The target is a RelE/StbE family addiction module toxin from Pseudomonadota: MENKIEWTQKAIRELSKIDRRYHTAIRNKVNQLATFPQVNLDVKHLDGSTYRLRHGDYRIFFQYIEEVPKIIKIQKISRRTSQTYKN

The starting binder is a 123-residue nanobody, numbered sequentially rather than by an antibody scheme: EVQLVESGGGVVQPGGSLRLSCAASGFTFSTYRMYWYRQAAGIERELIASISSSGNTYYVDSVKGRFTISRDNSENTMYLQMNSLRAEDTGLYYCAASGLVPFGGLPLYTTLWGQGTLVTVSS

Co-folded model of the target and the binder:
């Protein structure tokens, strides 16, 4: 059975602030978590049930809830932090 | 802003009653399935009741006949009437909602959660 993917309001707000030309690629990458952990994706385990998926400059944080049904809860999306500026 | 706010929790004796409310804002309440969950200390949160957008109800066996879920779409509010309360009903009671939110040309499936209201059943 595939995982059910649900989005928190925080993650939806964060996605809405990303330029819309990137929305399809991000959503497609998130939808691939339907077969998590059987995926070929750049995912790092953080702590507990929390993971980070990397897609380009974006990092997508999700929780994997192993109940029935199994749930991928998309918790937030952030962009890679800028480096320190020089004068 | 999307919110679910629970109220009506408190301390009650075994055999007593409480009525919980869940006030919703920021989304089209009438189209969402609504849920009550509870979480006792040290265990996973459990579904106890749900009500569809059309009013169809579901209850787990442990609360069936004692708890009644209802909704008032004109007030954007869901309720849980809890009767014949027992010590094992003690816990945090969470309101939840699930449905589709528009996002560009394609909706996203979301689940919304409240912060919980505490129910304590003790002598």
């Amino acid at each position: 059975m595939e995982n059910k993917i649900e989005w928190t309001q925080k993650a939806i707000r964060e996605l809405s602030k990303i330029d819309r030309r990137y929305h399809t690629a991000i959503r497609n990458k998130v939808n691939q978590l339907a077969t998590f952990p059987q995926v070929n994706l750049d995912v790092k385990h953080l702590d507990g049930s929390t993971y980070r998926l990397r897609h380009g400059d974006y990092r997508i944080f999700f929780q994997y809830i192993e109940e029935v049904p199994k749930i991928i809860k998309i918790q937030k999306i952030s962009r890679r932090t800028s480096q320190t500026y020089k004068n | 802003e999307v919110q679910l706010v629970e109220s009506g929790g408190g301390v009650v004796q075994p055999g007593g009653s409480l009525r919980l409310s869940c006030a919703a804002s920021g989304f089209t309440f009438s189209t969402y399935r609504m849920y009550w969950y509870r979480q006792a200390a040290g265990i996973e949160r459990e579904l106890i009741a749900s009500i569809s957008s059309s009013g169809n109800t579901y209850y787990v066996d442990s609360v069936k006949g004692r708890f009644t879920i209802s909704r008032d779409n004109s007030e954007n509010t869901m309720y849980l009437q809890m009767n014949s309360l027992r010590a094992e009903d003690t816990g945090l009671y969470y309101c939840a909602a699930s449905g589709l939110v528009p996002f560009g040309g394609l909706p996203l499936y979301t689940t919304l959660w409240g912060q919980g209201t505490l129910v304590t059943v003790s002598s």

The site on the target combines a strand, Lys4 to Trp7, with a helical surface carrying Gln9, Ile12, Leu15, Ser16, His23 and Arg27. The nanobody reaches it mainly through its CDR3 loop, with Phe103 and Leu106 against the helices and Tyr109, Thr110 and Thr111 along the strand. Throughout, residues numbered above 100 belong to the binder's CDR3, and lower numbers belong to the target.

All structures and changes in binding are computed, with none measured. Each variant is compared with the baseline, the best design up to that point.

## Variant 1: L106Q+T111Y

L106Q+T111Y is predicted to lower affinity. In the baseline, Leu106 rests against the target's Arg27 and hydrogen-bonds to it through the backbone, while Thr111 hydrogen-bonds to Glu6. The variant has no reliable modelled position, so either the polar glutamine or the bulky tyrosine could be responsible.

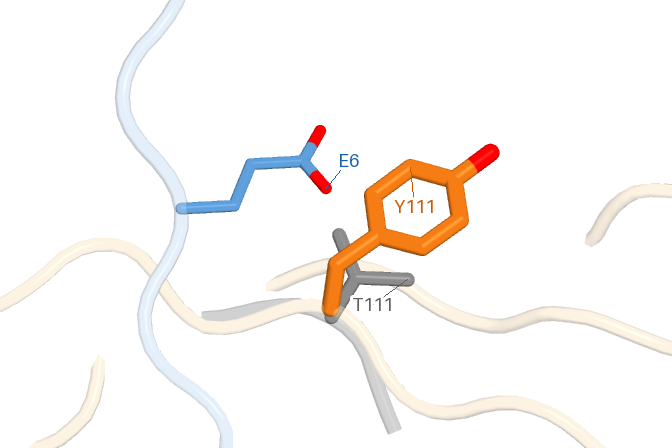
The T111Y swap beside target Glu6, with the old side chain gray, the new one orange and the target blue. Each close-up shows one of several predicted models, with close polar atoms joined by dashes; the text follows the consensus of the predictions, so the two can differ.

## Variant 2: F103Y+P107Y

Predicted binding after F103Y+P107Y is far worse than the baseline's. Phe103 lies against Ile12, Leu15, Ser16 and His23, and the Pro107 backbone hydrogen-bonds to Arg27. The new contacts are uncertain. An added hydroxyl may suit this partly hydrophobic patch poorly, or replacing proline with a large ring may disturb the loop.

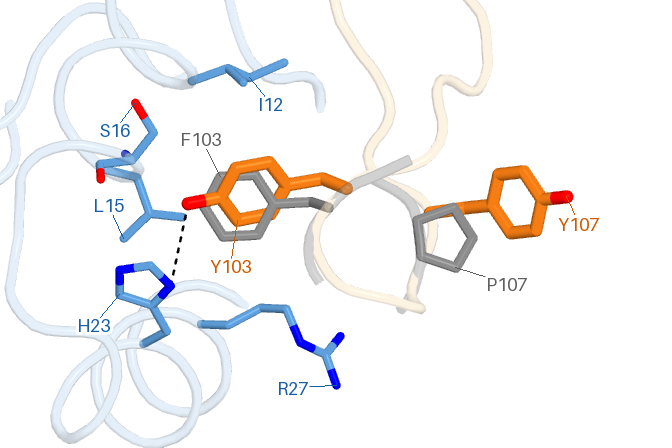
F103Y+P107Y with target Ile12, Leu15, Ser16, His23 and Arg27.

## Variant 3: L106F+Y109N

The L106F+Y109N variant is modelled as a much weaker binder than the baseline. Tyr109 lies across Lys4 and Glu6, hydrogen-bonds to Lys4 and pairs its backbone with that of Trp7. Asparagine would offer much less packing surface, but no dependable structure emerges, and Phe106 may share the blame.

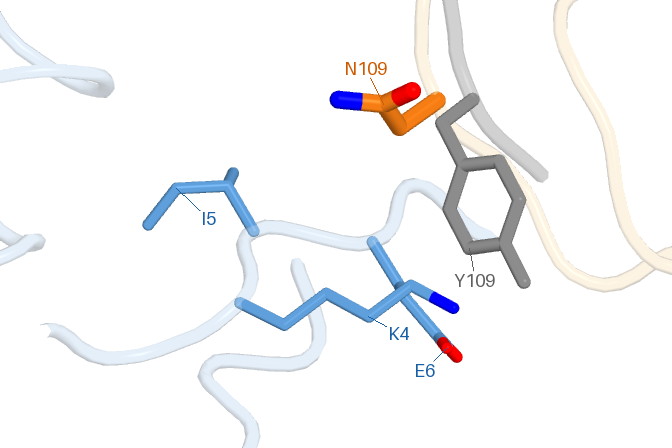
Y109N beside target Lys4, Ile5 and Glu6.

## Variant 4: T111L

Following T111L, the complex is predicted to be less stable. Leucine has no hydroxyl to replace the hydrogen bond from Thr111 to Glu6. Although the variant cannot be placed with confidence, this single swap suggests that the target's carboxylate is poorly served by a purely nonpolar neighbor.

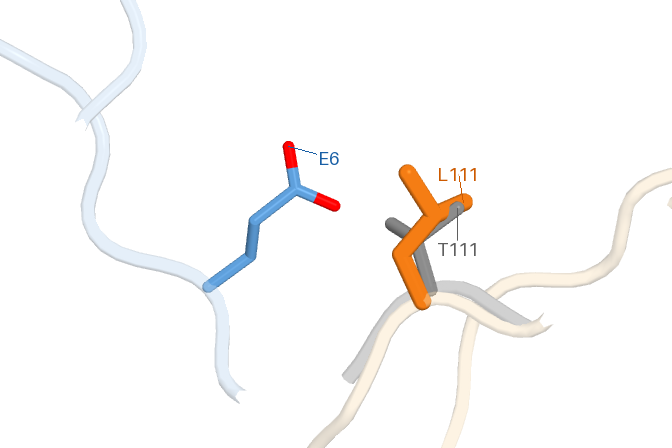
T111L near target Glu6, with the variant laid onto the baseline's pose.

## Variant 5: V101L+Y109H

Per the model, V101L+Y109H sharply lowers affinity. Val101 only grazes Ile12, whereas Tyr109 is closely engaged with the target strand. The smaller, more polar histidine is therefore a plausible cause, though the swaps are not separated and their new contacts are unresolved.

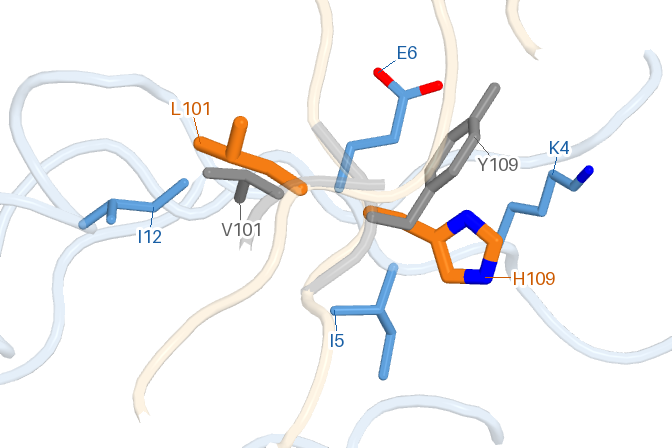
V101L+Y109H with target Lys4, Ile5, Glu6 and Ile12.

## Variant 6: F103L+P107L

F103L+P107L is predicted to enhance affinity greatly, and it becomes the baseline. Leu103 keeps the packing on Leu15, Ser16 and His23 but leaves Ile12, where Val101 now settles. Leu107 only brushes Arg27, without proline's backbone hydrogen bond. Arg27 also loses its hydrogen bond to Leu106 and its packing with Leu108, while Leu106 gains packing on His23 and Thr111 on Glu6.

The loop appears to trade hydrogen bonds for a better fit, perhaps helped by a smaller side chain at 103 or a freer backbone at 107. Neither swap can take the credit alone.

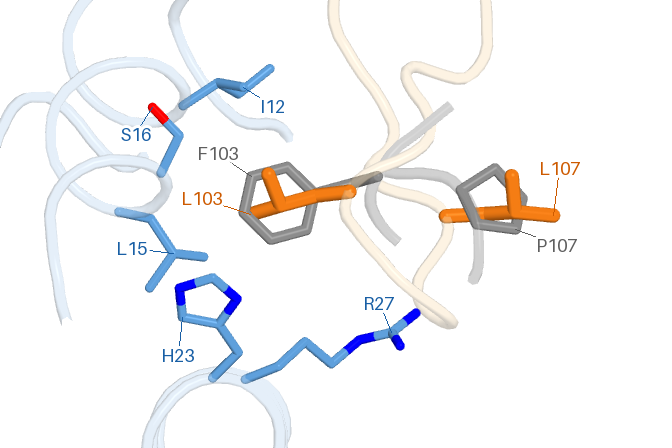
F103L+P107L with target Ile12, Leu15, Ser16, His23 and Arg27.

## Variant 7: L103H

Computed binding after L103H falls far below that of the new baseline. Leu103 covers Leu15, Ser16 and His23, and no trustworthy arrangement is found with histidine. A likely reason is the cost of burying polar ring nitrogens without suitable hydrogen-bond partners.

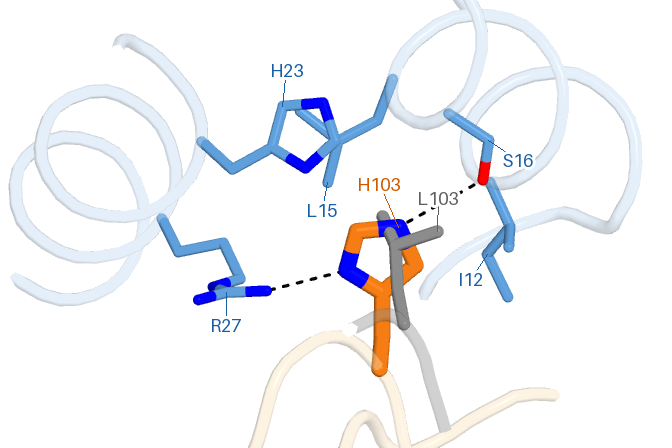
L103H among target Ile12, Leu15, Ser16, His23 and Arg27.

## Variant 8: V101W+G105D

The V101W+G105D variant is a stronger predicted binder than the baseline, and both swaps carry forward. Val101 packs only on Ile12, while Trp101 spans Ile12 and Gln9. Gly105 has no steady contact, and Asp105 just reaches Arg20. The broad indole ring plausibly buries more surface, and the acid may add some charge attraction, but their contributions cannot be separated.

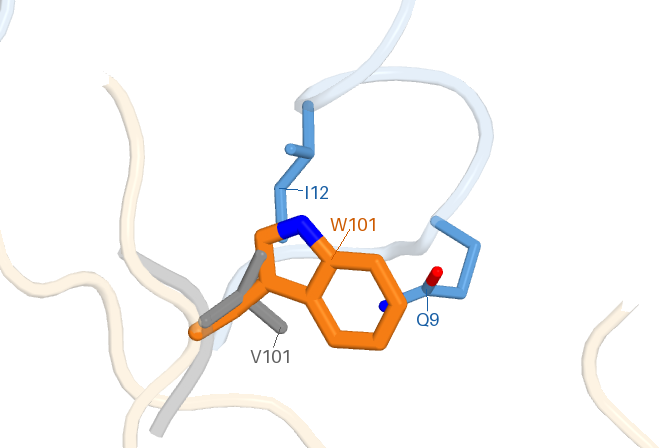
V101W beside target Gln9 and Ile12.

## Variant 9: T110R

Following T110R, the modelled complex is far less stable. Thr110 hydrogen-bonds to both Gln9 and the backbone of Trp7. Arginine can also donate hydrogen bonds, but it is probably too long to reproduce this close geometry, and the variant has no well-defined placement.

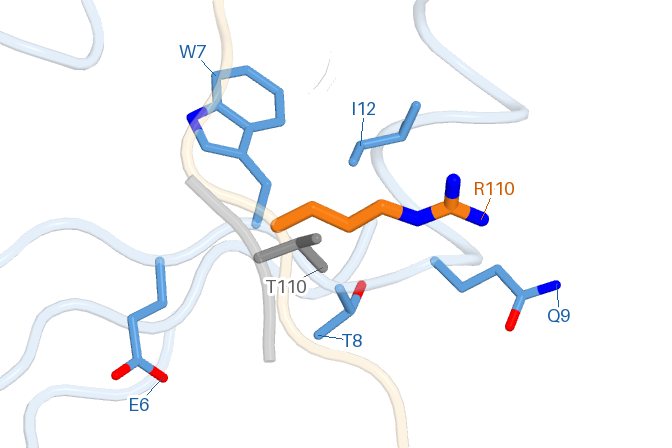
T110R with target Glu6, Trp7, Thr8, Gln9 and Ile12.

## Variant 10: G104D+L106E

According to the model, G104D+L106E greatly reduces affinity. In the baseline, Gly104 skims Arg20 and Leu106 lies against His23 and Arg27. The variant docks differently, and neither acid holds a steady contact. Nearby arginines do not guarantee salt bridges, and losing leucine's packing or glycine's flexibility may outweigh any attraction.

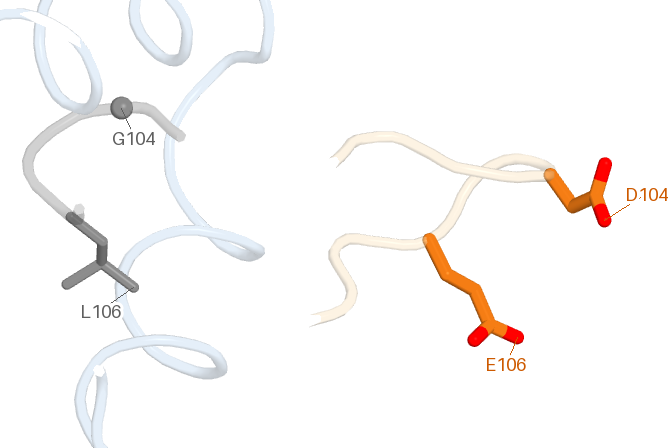
G104D+L106E with the old binder laid onto the new pose and no target residue close enough to draw.

## Variant 11: L103F+T111H

L103F+T111H is computed to be affinity-lowering. Phe103 regains Ile12 while keeping leucine's other contacts. His111 packs against Glu6, which Thr111 now touches only lightly in the baseline, and Leu106 picks up Thr24. These added contacts do not explain the loss, a reminder that touching more of the target need not mean fitting it better.

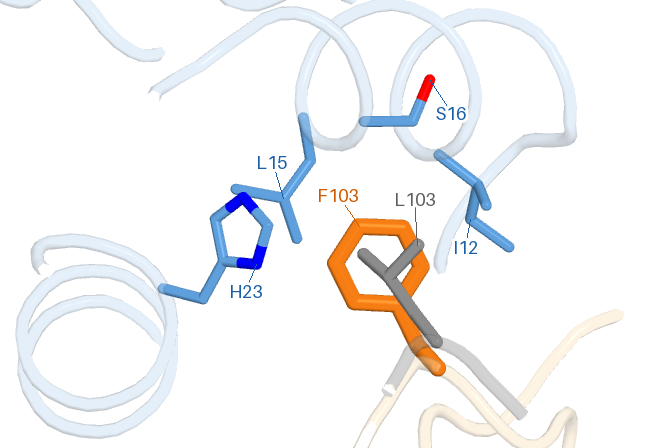
L103F with target Ile12, Leu15, Ser16 and His23.

## Variant 12: D105I+T110H

Binding after D105I+T110H is expected to be much worse than the baseline's. Asp105 has only a marginal contact with Arg20, whereas Thr110 hydrogen-bonds to Trp7 and Gln9. The new geometry is uncertain. Crowding by histidine would be consistent with T110R, although the lost charge at 105 may also matter.

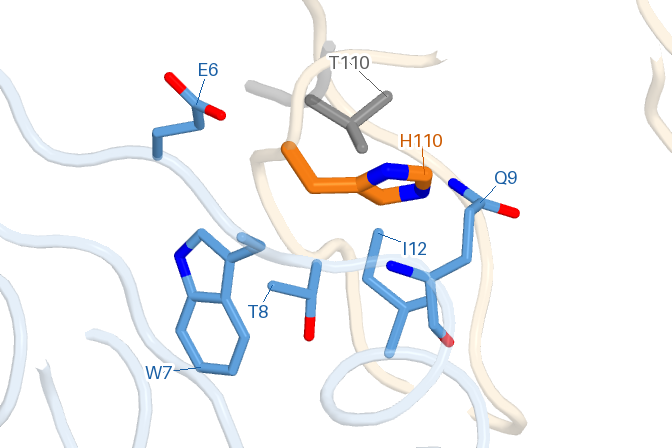
T110H near target Trp7, Gln9 and Ile12, with the variant laid onto the baseline's pose.

## Variant 13: T110A

Set against the baseline, T110A is a weaker predicted binder. Alanine loses both of threonine's hydrogen bonds and merely brushes Trp7 and Ile12. Trp101 also stops packing on Gln9, and Leu108 on Ile12. A new backbone hydrogen bond between Thr111 and Trp7 and packing of Leu106 on Thr24 apparently do not compensate. The loss is milder than with arginine, suggesting that this position tolerates a missing hydroxyl better than a large, charged group.

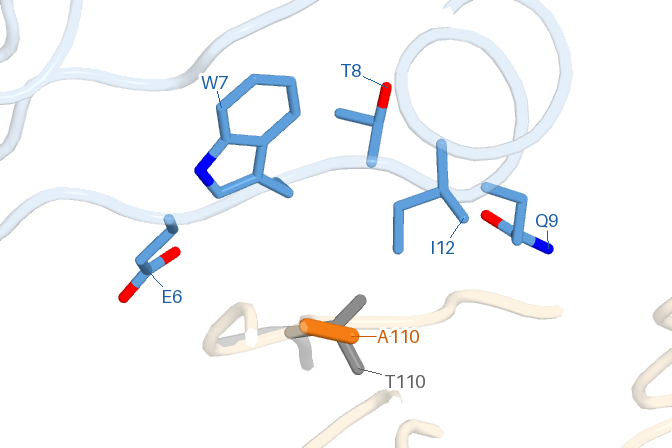
T110A with target Glu6, Trp7, Thr8, Gln9 and Ile12.

## Variant 14: Y109E+T110Q

Following Y109E+T110Q, the complex is predicted to be much less stable. The swaps remove the ring lying on Lys4 and Glu6 and the threonine bonded to Trp7 and Gln9. With no reliable structure, the reasons remain inferences: Glu109 may repel Glu6, and glutamine may be too long for threonine's place.

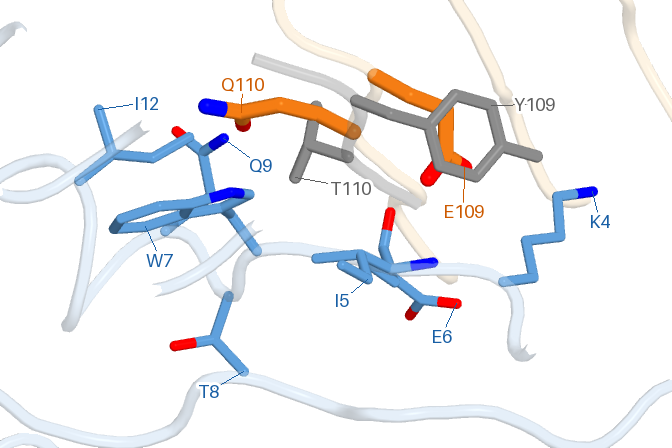
Y109E+T110Q along target Lys4 to Gln9 and Ile12, with the variant laid onto the baseline's pose.

## Variant 15: T111R

Per the model, T111R boosts affinity, and it joins the baseline. Where Thr111 only grazes Glu6 and Trp7, Arg111 packs along Glu6 and forms a salt bridge with it. Tyr109 loses its hydrogen bond to Lys4 but keeps its packing and backbone pairing. Arginine's reach and full positive charge probably supply what leucine, tyrosine and a mostly neutral histidine cannot.

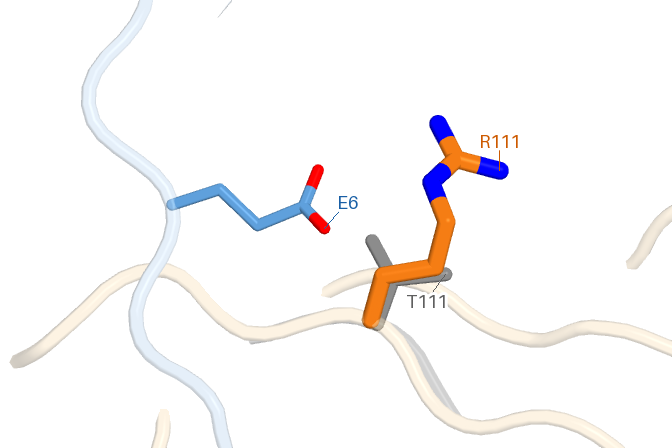
T111R beside target Glu6.

## Variant 16: Y109H+R111L

Y109H+R111L is predicted to lower affinity severely, so the baseline stands. Leucine cannot keep the salt bridge to Glu6, and histidine replaces the tyrosine lying across Lys4 and Glu6. The variant's placement is unresolved, but both swaps plausibly loosen the hold on the same strand.

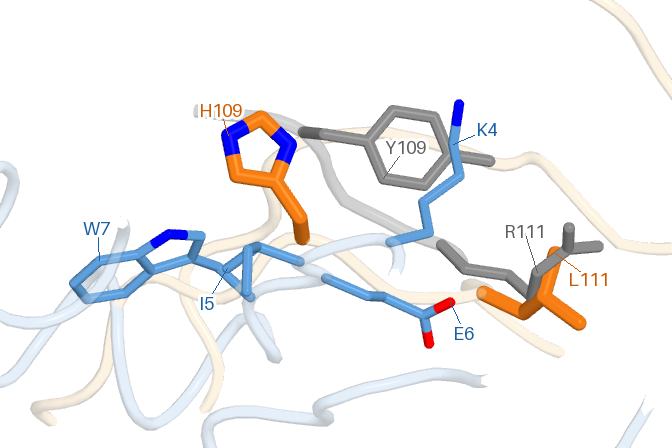
Y109H+R111L along target Lys4 to Trp7, with the variant laid onto the baseline's pose.

## What the target favors

The best design is variant 15, which carries V101W+F103L+G105D+P107L+T111R and is predicted to bind far better than the start, with a confidently modelled interface: EVQLVESGGGVVQPGGSLRLSCAASGFTFSTYRMYWYRQAAGIERELIASISSSGNTYYVDSVKGRFTISRDNSENTMYLQMNSLRAEDTGLYYCAASGLWPLGDLLLYTRLWGQGTLVTVSS

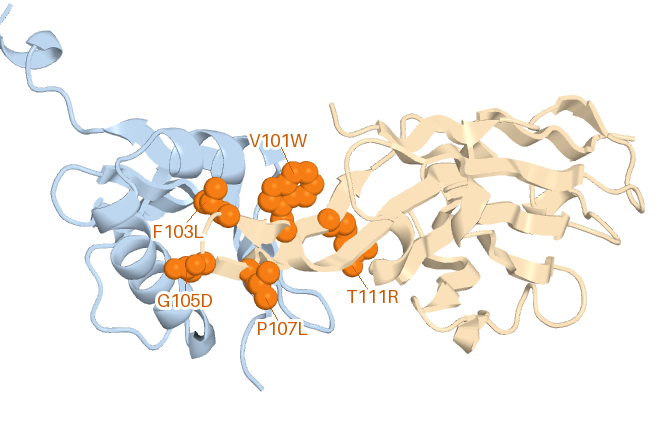
The final complex, with the target pale blue, the binder pale orange and side chains that differ from the start as orange spheres.

On the target's helices, the predictions favor hydrophobic packing: Trp101 over Gln9 and Ile12, Leu103 against Leu15, Ser16 and His23, and Leu106 against His23 and Arg27. Leu108 on Trp7 and Ile12 and Leu112 on Gln9 complete this surface, though neither is varied. Trp101 arrives with Asp105, and Leu103 with Leu107, so the evidence supports them as pairs.

Along the strand, the predictions favor a tyrosine at 109 to cover Lys4 and Glu6, a compact threonine at 110 to hydrogen-bond with Gln9 and the Trp7 backbone, and a long, positive arginine at 111 to pair with Glu6. They disfavor histidine at 103, leucine at 111, acids placed together at 104 and 106, and every variant here that replaces Tyr109 or Thr110.